Substitutions in a minibinder against archaeal NusA

The target was the probable transcription termination protein NusA from Archaea, possibly a single domain of it.

Target sequence: MVKLTNDEIKCMTLFQQLTGASARDCIVDKETAIFVVSEGELGRAIGKGGSAIMRVRDVFKRKIEVVEYAENPERFVRNIFSAVEIKNLKIDESGVSRMVRVTVDSRDRGTAIGRNGEKVKMARMLMQRYFGMDLRLL

Starting binder sequence: EEYTPEELEEIYVRKIRKYFPKERAERWERKIKRKVRRGNLGFFGQLMDLFETAEEKGENIKEYADAIDAIL

Structure prediction before any mutation:
């Protein structure tokens, strides 16, 4: 279940004011702010030439991650990893916990993992947060 | 303190019903519910700031009806 602190609520307000995009979730720490935008809102959040997301970064003084929400777990995984070529995506519900297994093109593996594993850690956190699923990058 | 979107909705619908005439409160309630359903939650921070400001200044929240209209 998604829960929001007062600070996160105010961060979503400011994000919406800077971009015009509808935000449904915000996760913020010292180094990173993650905004989950409503379906169809990603382009508005980024802006022409990245102008909107640059304003967000300038104001928040942090690395900004923007992810488009989807109700379908497979689509949401594809939204998280939109910058890489996914070779295979399997949802495995037979075990103790539900799992998404993602295979990316070997040339994109570094991008999918991210600096210090930050991208894959974000993906795992979001999949657990919204779907109660684990995520494994192969 | 942490809140689900549904808890935030209940909090602010209750506040609006407490301070404003029934017809206006019901109109704003419908707008709040629609925004929550659509995953548009940024307005909550604006409402939060407005009610906090009114409380800190000891002002009557009824004087902020136009501000609430602008938010919603």
């Amino acid at each position: 279940m998604v829960k929001l602190t007062n600070d996160e609520i105010k961060c979503m307000t400011l994000f919406q004011q800077l971009t015009g995009a509808s935000a449904r979730d915000c996760i913020v720490d010292k180094e990173t702010a993650i905004f989950v935008v409503s379906e169809g809102e990603l382009g508005r959040a980024i802006g022409k030439g990245g102008s909107a997301i640059m304003r967000v970064r300038d104001v928040f003084k942090r690395k900004i991650e923007v992810v488009e929400y989807a109700e379908n777990p497979e689509r949401f995984v594809r939204n998280i990893f939109s910058a890489v070529e996914i070779k295979n995506l399997k949802i495995d519900e037979s075990g103790v916990s539900r799992m998404v297994r993602v295979t990316v093109d070997s040339r994109d593996r570094g991008t999918a993992i991210g600096r210090n594993g930050e991208k894959v850690k974000m993906a795992r956190m979001l999949m657990q947060r919204y779907f109660g699923m684990d995520l494994r990058l192969l | 303190e942490e809140y689900t979107p549904e808890e935030l909705e209940e909090i602010y619908v209750r506040k609006i019903r407490k301070y404003f005439p029934k017809e206006r409160a019901e109109r704003w309630e419908r707008k709040i519910k629609r925004k929550v359903r659509r995953g548009n939650l940024g307005f909550f921070g604006q409402l939060m700031d407005l009610f906090e400001t009114a409380e800190e200044k000891g002002e009557n929240i009824k004087e902020y009806a136009d501000a609430i209209d602008a938010i919603l």

The structures and binding outcomes below were all computed, with no affinity measurements behind them.

(1) The substitution E2D shortened a binder loop residue that lay against target K3 and T5. In the prediction, it appeared to compromise binding, and the starting binder remained the parent sequence. D2 kept both contacts, but binder L41 lost touch with target M12. The shorter side chain may have altered how the binder sat.

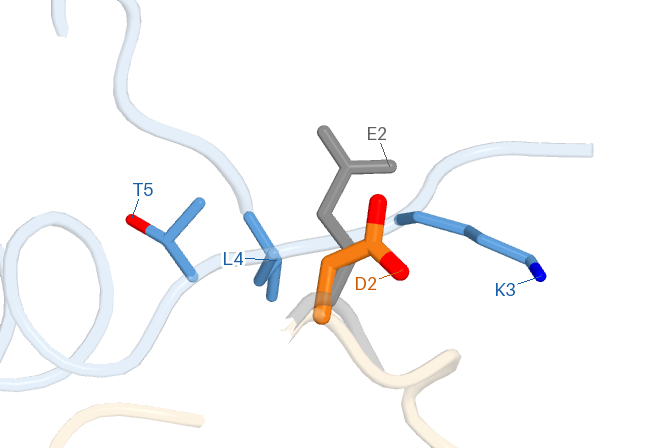
E2D with target K3, L4 and T5, showing the old side chain in gray, the new one in orange and target residues in blue. These views use one predicted model apiece and draw its polar contacts as dashes; some don't hold up in repeat predictions, and the text doesn't count them.

(2) I16V removed a methyl group from a helix 1 residue of the binder that had no persistent target contact. Compared with the parent sequence, the mutant showed a gain in predicted affinity, and I16V was carried forward. V16 did not engage the target either, so the contacts did not explain the gain.

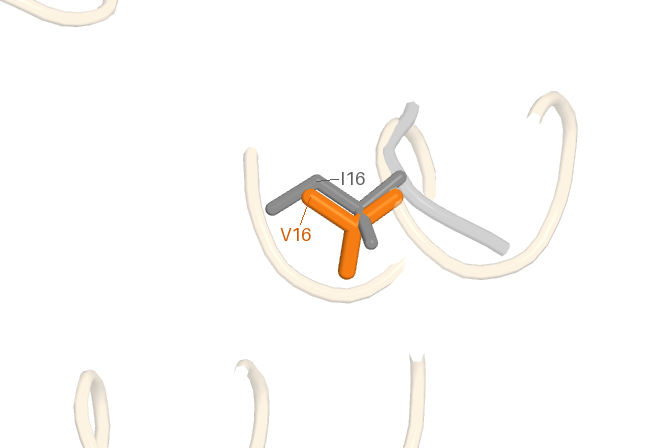
I16V, with no target residue near enough to be shown.

(3) L41E introduced a carboxylate into binder helix 3, where leucine rested against target M12 and R24 and shared a main-chain hydrogen bond with target A23. When it was modeled, the complex was strongly destabilized, and the substitution was discarded. No reliable binding mode emerged. The site probably needed nonpolar bulk, for which a negative charge was no replacement even near an arginine.

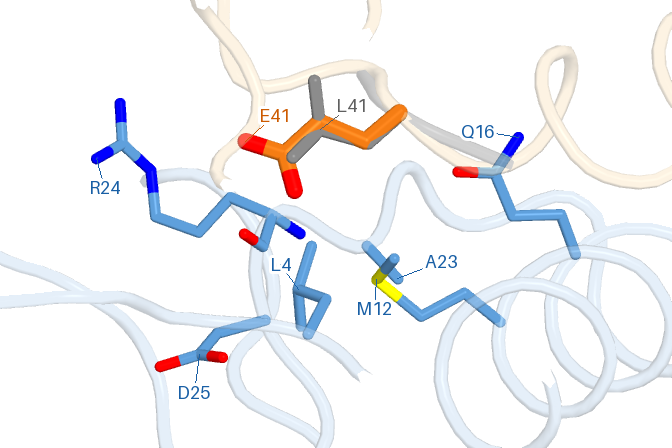
L41E overlaid on the parent pose, with target residues including M12, A23 and R24.

(4) G42D added a side chain to binder helix 3, where the glycine backbone hydrogen-bonded to target T13 and Q16. The mutant was predicted to bind much worse and was not kept. D42 retained the bond to T13 but only leaned against Q16. Elsewhere, binder R38, G39 and N40 lost hydrogen bonds to target S38, R24 and Q16, respectively, while binder N40 and Q46 gained bonds to target S38 and T13. This rearrangement suggested too little room for a side chain.

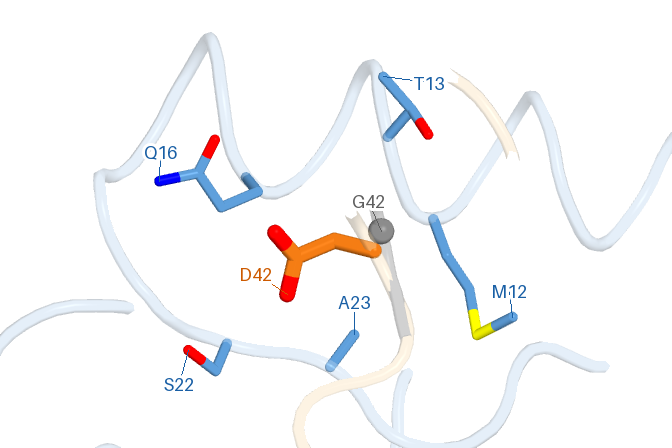
G42D with target residues including M12, T13 and Q16.

(5) T4I replaced a binder loop threonine that touched target M1. The computed verdict on binding was strongly unfavorable, and the parent sequence stood. I4 still touched M1, but binder P5 and L41 parted from target V2 and M12, respectively. The bulkier side chain, lacking a hydroxyl, may have disturbed the start of helix 1.

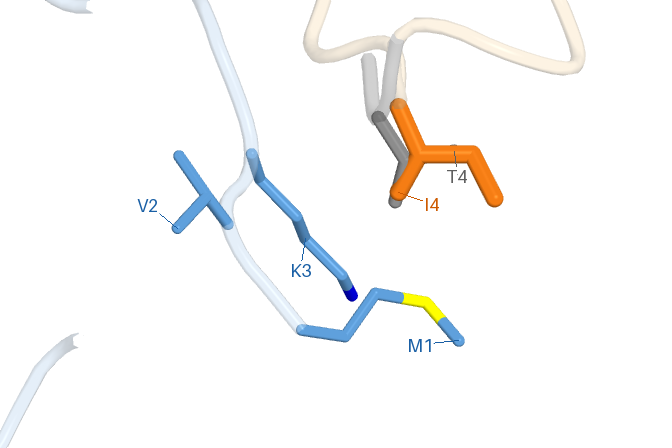
T4I with target M1, V2 and K3.

(6) A70K placed a lysine in binder helix 4, at a position without lasting target contact. According to the calculation, it appeared to boost binding, and it joined I16V in the parent sequence. K70 formed no stable contact either. An effect on the binder's own fold or charge was possible, but the interface offered no explanation.

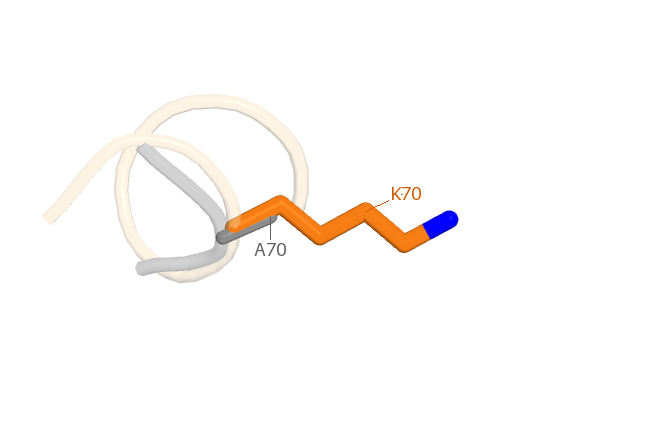
A70K, with no target residue within drawing range.

(7) G39M replaced a binder loop glycine whose backbone hydrogen-bonded to target S38. Relative to the parent sequence, the mutant showed a loss of predicted affinity and was set aside. M39 lay against target R24 instead, and binder M48 reached target K10. However, binder R38, N40 and L41 lost contacts with target S38, S22 and R24, respectively. Glycine probably allowed a loop shape that presented the backbone to S38.

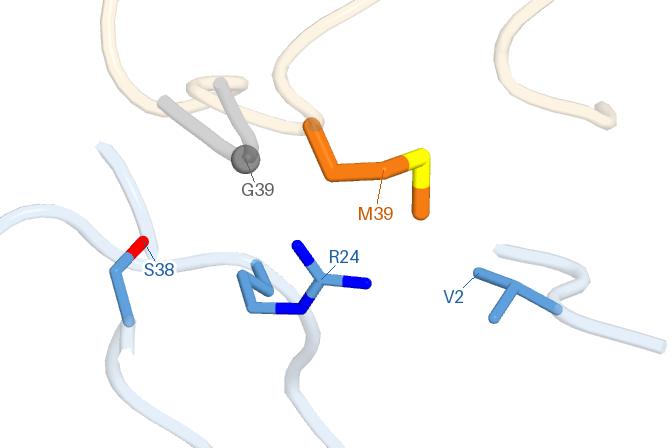
G39M with target V2, R24 and S38.

(8) G42L put a branched, nonpolar side chain where the binder backbone bonded to target T13 and Q16. The modeled complex was greatly destabilized, and glycine was retained. The mutant could not be placed on the target with certainty. Together with G42D, this pointed to crowding more than to charge.

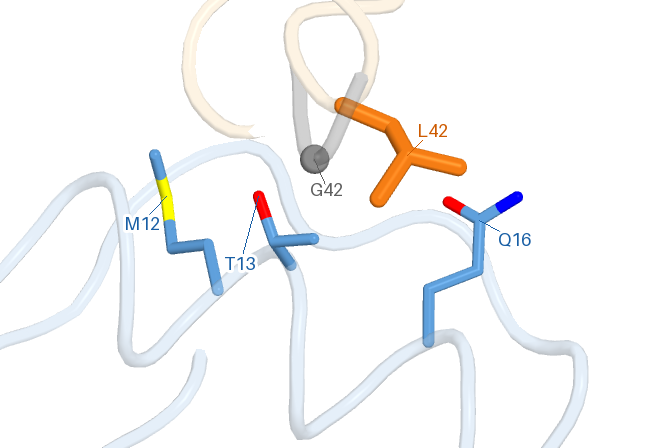
G42L with target M12, T13 and Q16.

(9) G42R brought a long, positively charged side chain to the same binder position, beside target T13 and Q16. The mutant was expected to bind far worse and was dropped. It had no well-defined bound arrangement. Acidic, nonpolar and basic replacements had all fared poorly, consistent with a close backbone approach suited to glycine.

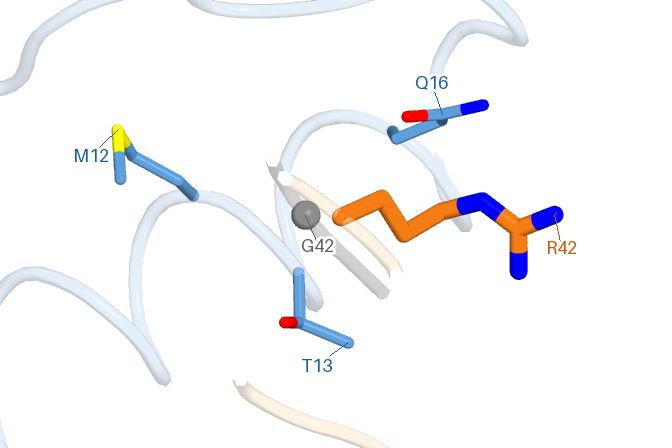
G42R with target M12, T13 and Q16.

(10) D49S removed a carboxylate in binder helix 3 that formed a salt bridge with target K10. The predicted effect on binding was highly unfavorable, and aspartate stayed. S49 had no regular partner on the target. Short and uncharged, serine presumably could not replace the attraction to the lysine.

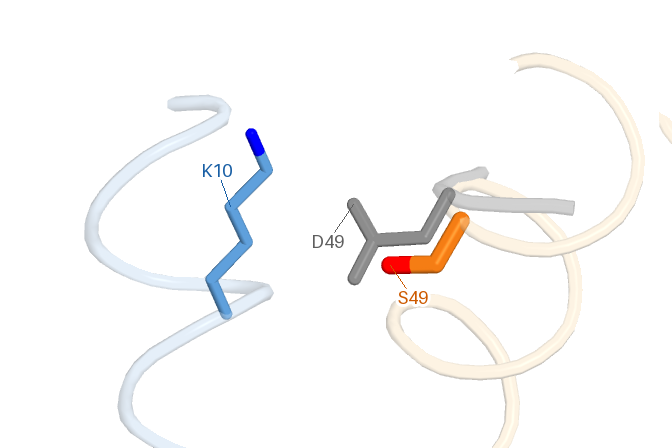
D49S with target K10.

(11) G39A added a methyl group to the binder loop glycine that bonded to target S38. In the model, it appeared to compromise binding severely and was not adopted. A39 touched target R24 instead and binder M48 met target K10, while binder R38 lost its bond to S38 and binder P5 left target V2. Both replacements of G39 thus cost the S38 bonds, suggesting a need for glycine's backbone freedom. The contacts did not make clear why alanine fared worse than methionine.

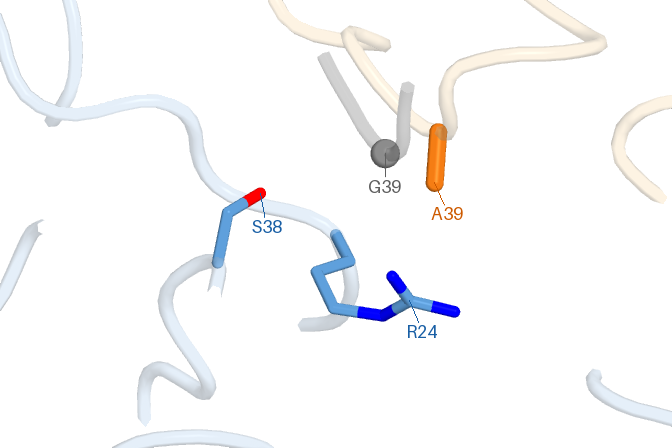
G39A with target R24 and S38.

(12) E1L made the binder's first side chain nonpolar, where glutamate only grazed target L4, T5 and N6. Against the parent sequence, the mutant showed essentially no change in predicted affinity and was not carried forward. L1 brushed the same residues, so the position was probably too peripheral to matter much.

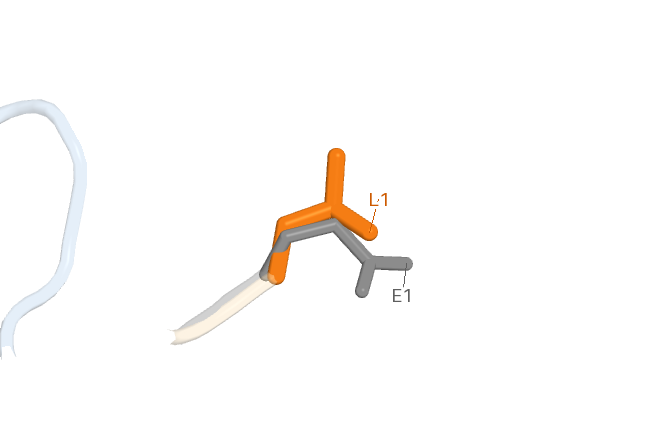
E1L, with no target residue close enough to appear.

(13) G45P introduced proline into binder helix 3, where the glycine backbone hydrogen-bonded to target T13. When it was modeled, the complex was severely destabilized, and the parent sequence was kept. No dependable placement was found. Proline lacks an amide hydrogen and carries a rigid ring, so it may have distorted the helix or crowded the target.

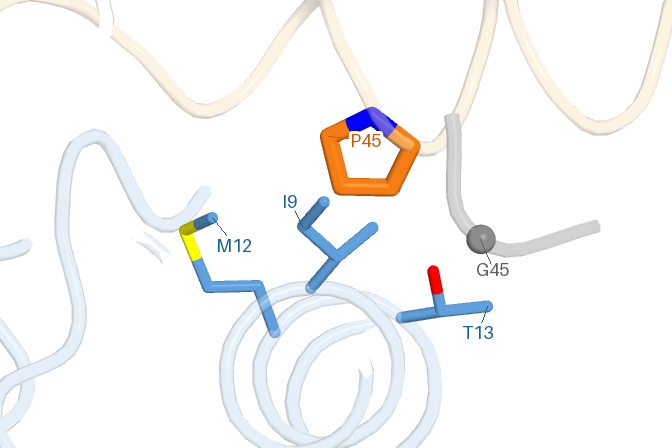
G45P with target I9, M12 and T13.

(14) Q46G removed a side chain in binder helix 3 that rested on target T13. The mutant was predicted to bind much more weakly and was rejected. Its position on the target was uncertain. Both the lost packing and the flexibility of a second glycine next to binder G45 could have contributed.

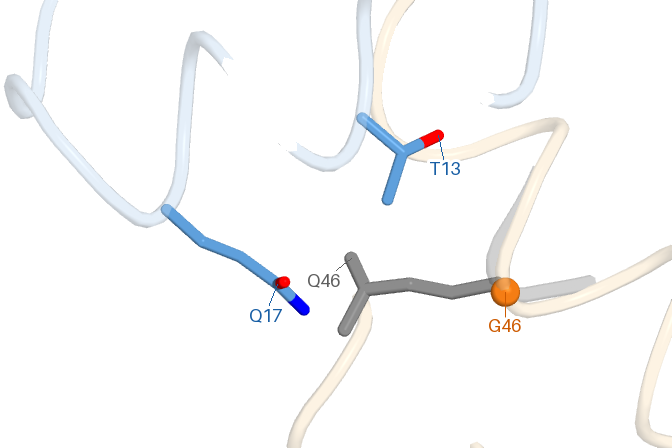
Q46G with target T13 and Q17.

(15) Y3M replaced a binder loop tyrosine whose main chain hydrogen-bonded to that of target L4. The computed verdict was very unfavorable for binding, and tyrosine was retained. No trustworthy complex was obtained. Methionine could form the same bond, so that contact did not explain the result; the ring may have helped hold the loop in place.

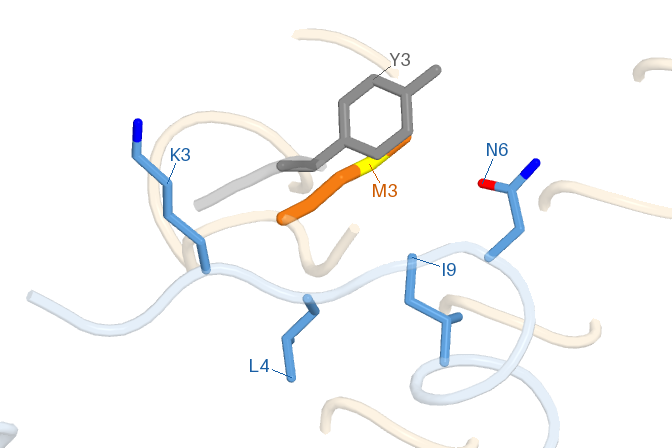
Y3M overlaid on the parent pose, with target K3, L4, N6 and I9.

(16) E2D was made again, now in the parent sequence carrying I16V and A70K, where binder E2 still lay against target K3 and T5. In the prediction, it appeared to weaken binding greatly, and it was discarded. D2 kept both contacts, but binder P5 lost target V2. In both backgrounds a contact disappeared elsewhere, suggesting that glutamate's length helped seat the binder.

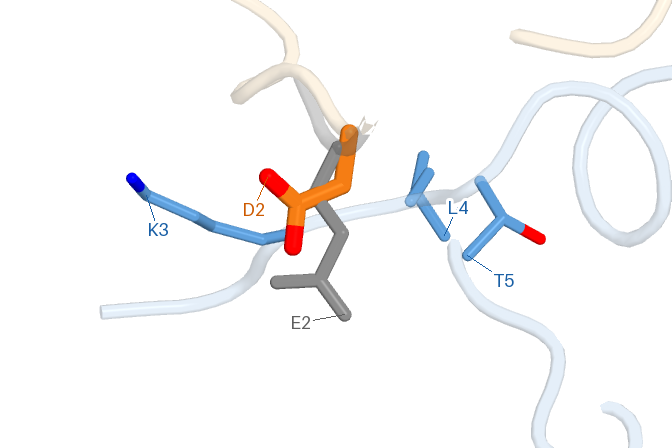
E2D with target K3, L4 and T5.

The best design carried I16V and A70K. It had a confidently modeled interface and was predicted to bind far better than the starting binder.

Final binder sequence: EEYTPEELEEIYVRKVRKYFPKERAERWERKIKRKVRRGNLGFFGQLMDLFETAEEKGENIKEYADAIDKIL

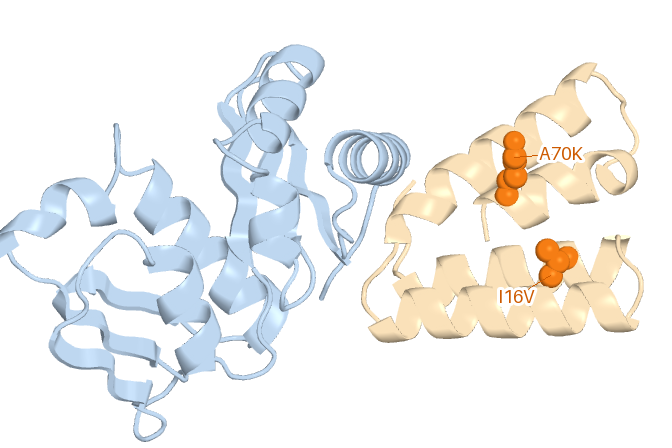
The final complex, with the target in pale blue, the binder in pale orange and the side chains that differ from the start as orange spheres.

Overall, the predictions favored a binder whose helix 3 lay close against the target helix bearing K10, M12, T13 and Q16. This called for nonpolar leucine at binder position 41 against target M12 and R24, glycines at 42 and 45 and glutamine at 46 beside target T13, and an acidic side chain at 49 facing target K10. In the preceding binder loop, glycine at 39 supported backbone bonds to target S38. At the binder's N terminus, glutamate at 2, aromatic tyrosine at 3 and small, polar threonine at 4 were preferred along target M1 to T5. Binder P5, L8, R38, N40 and M48 also made contacts but were not varied.

Both predicted gains arose at positions without steady target contact. At the interface, the predictions argued against side chains at 39 or 42, a negative charge at 41, proline at 45, glycine at 46, loss of the charge at 49, and even modest changes at positions 2 to 4.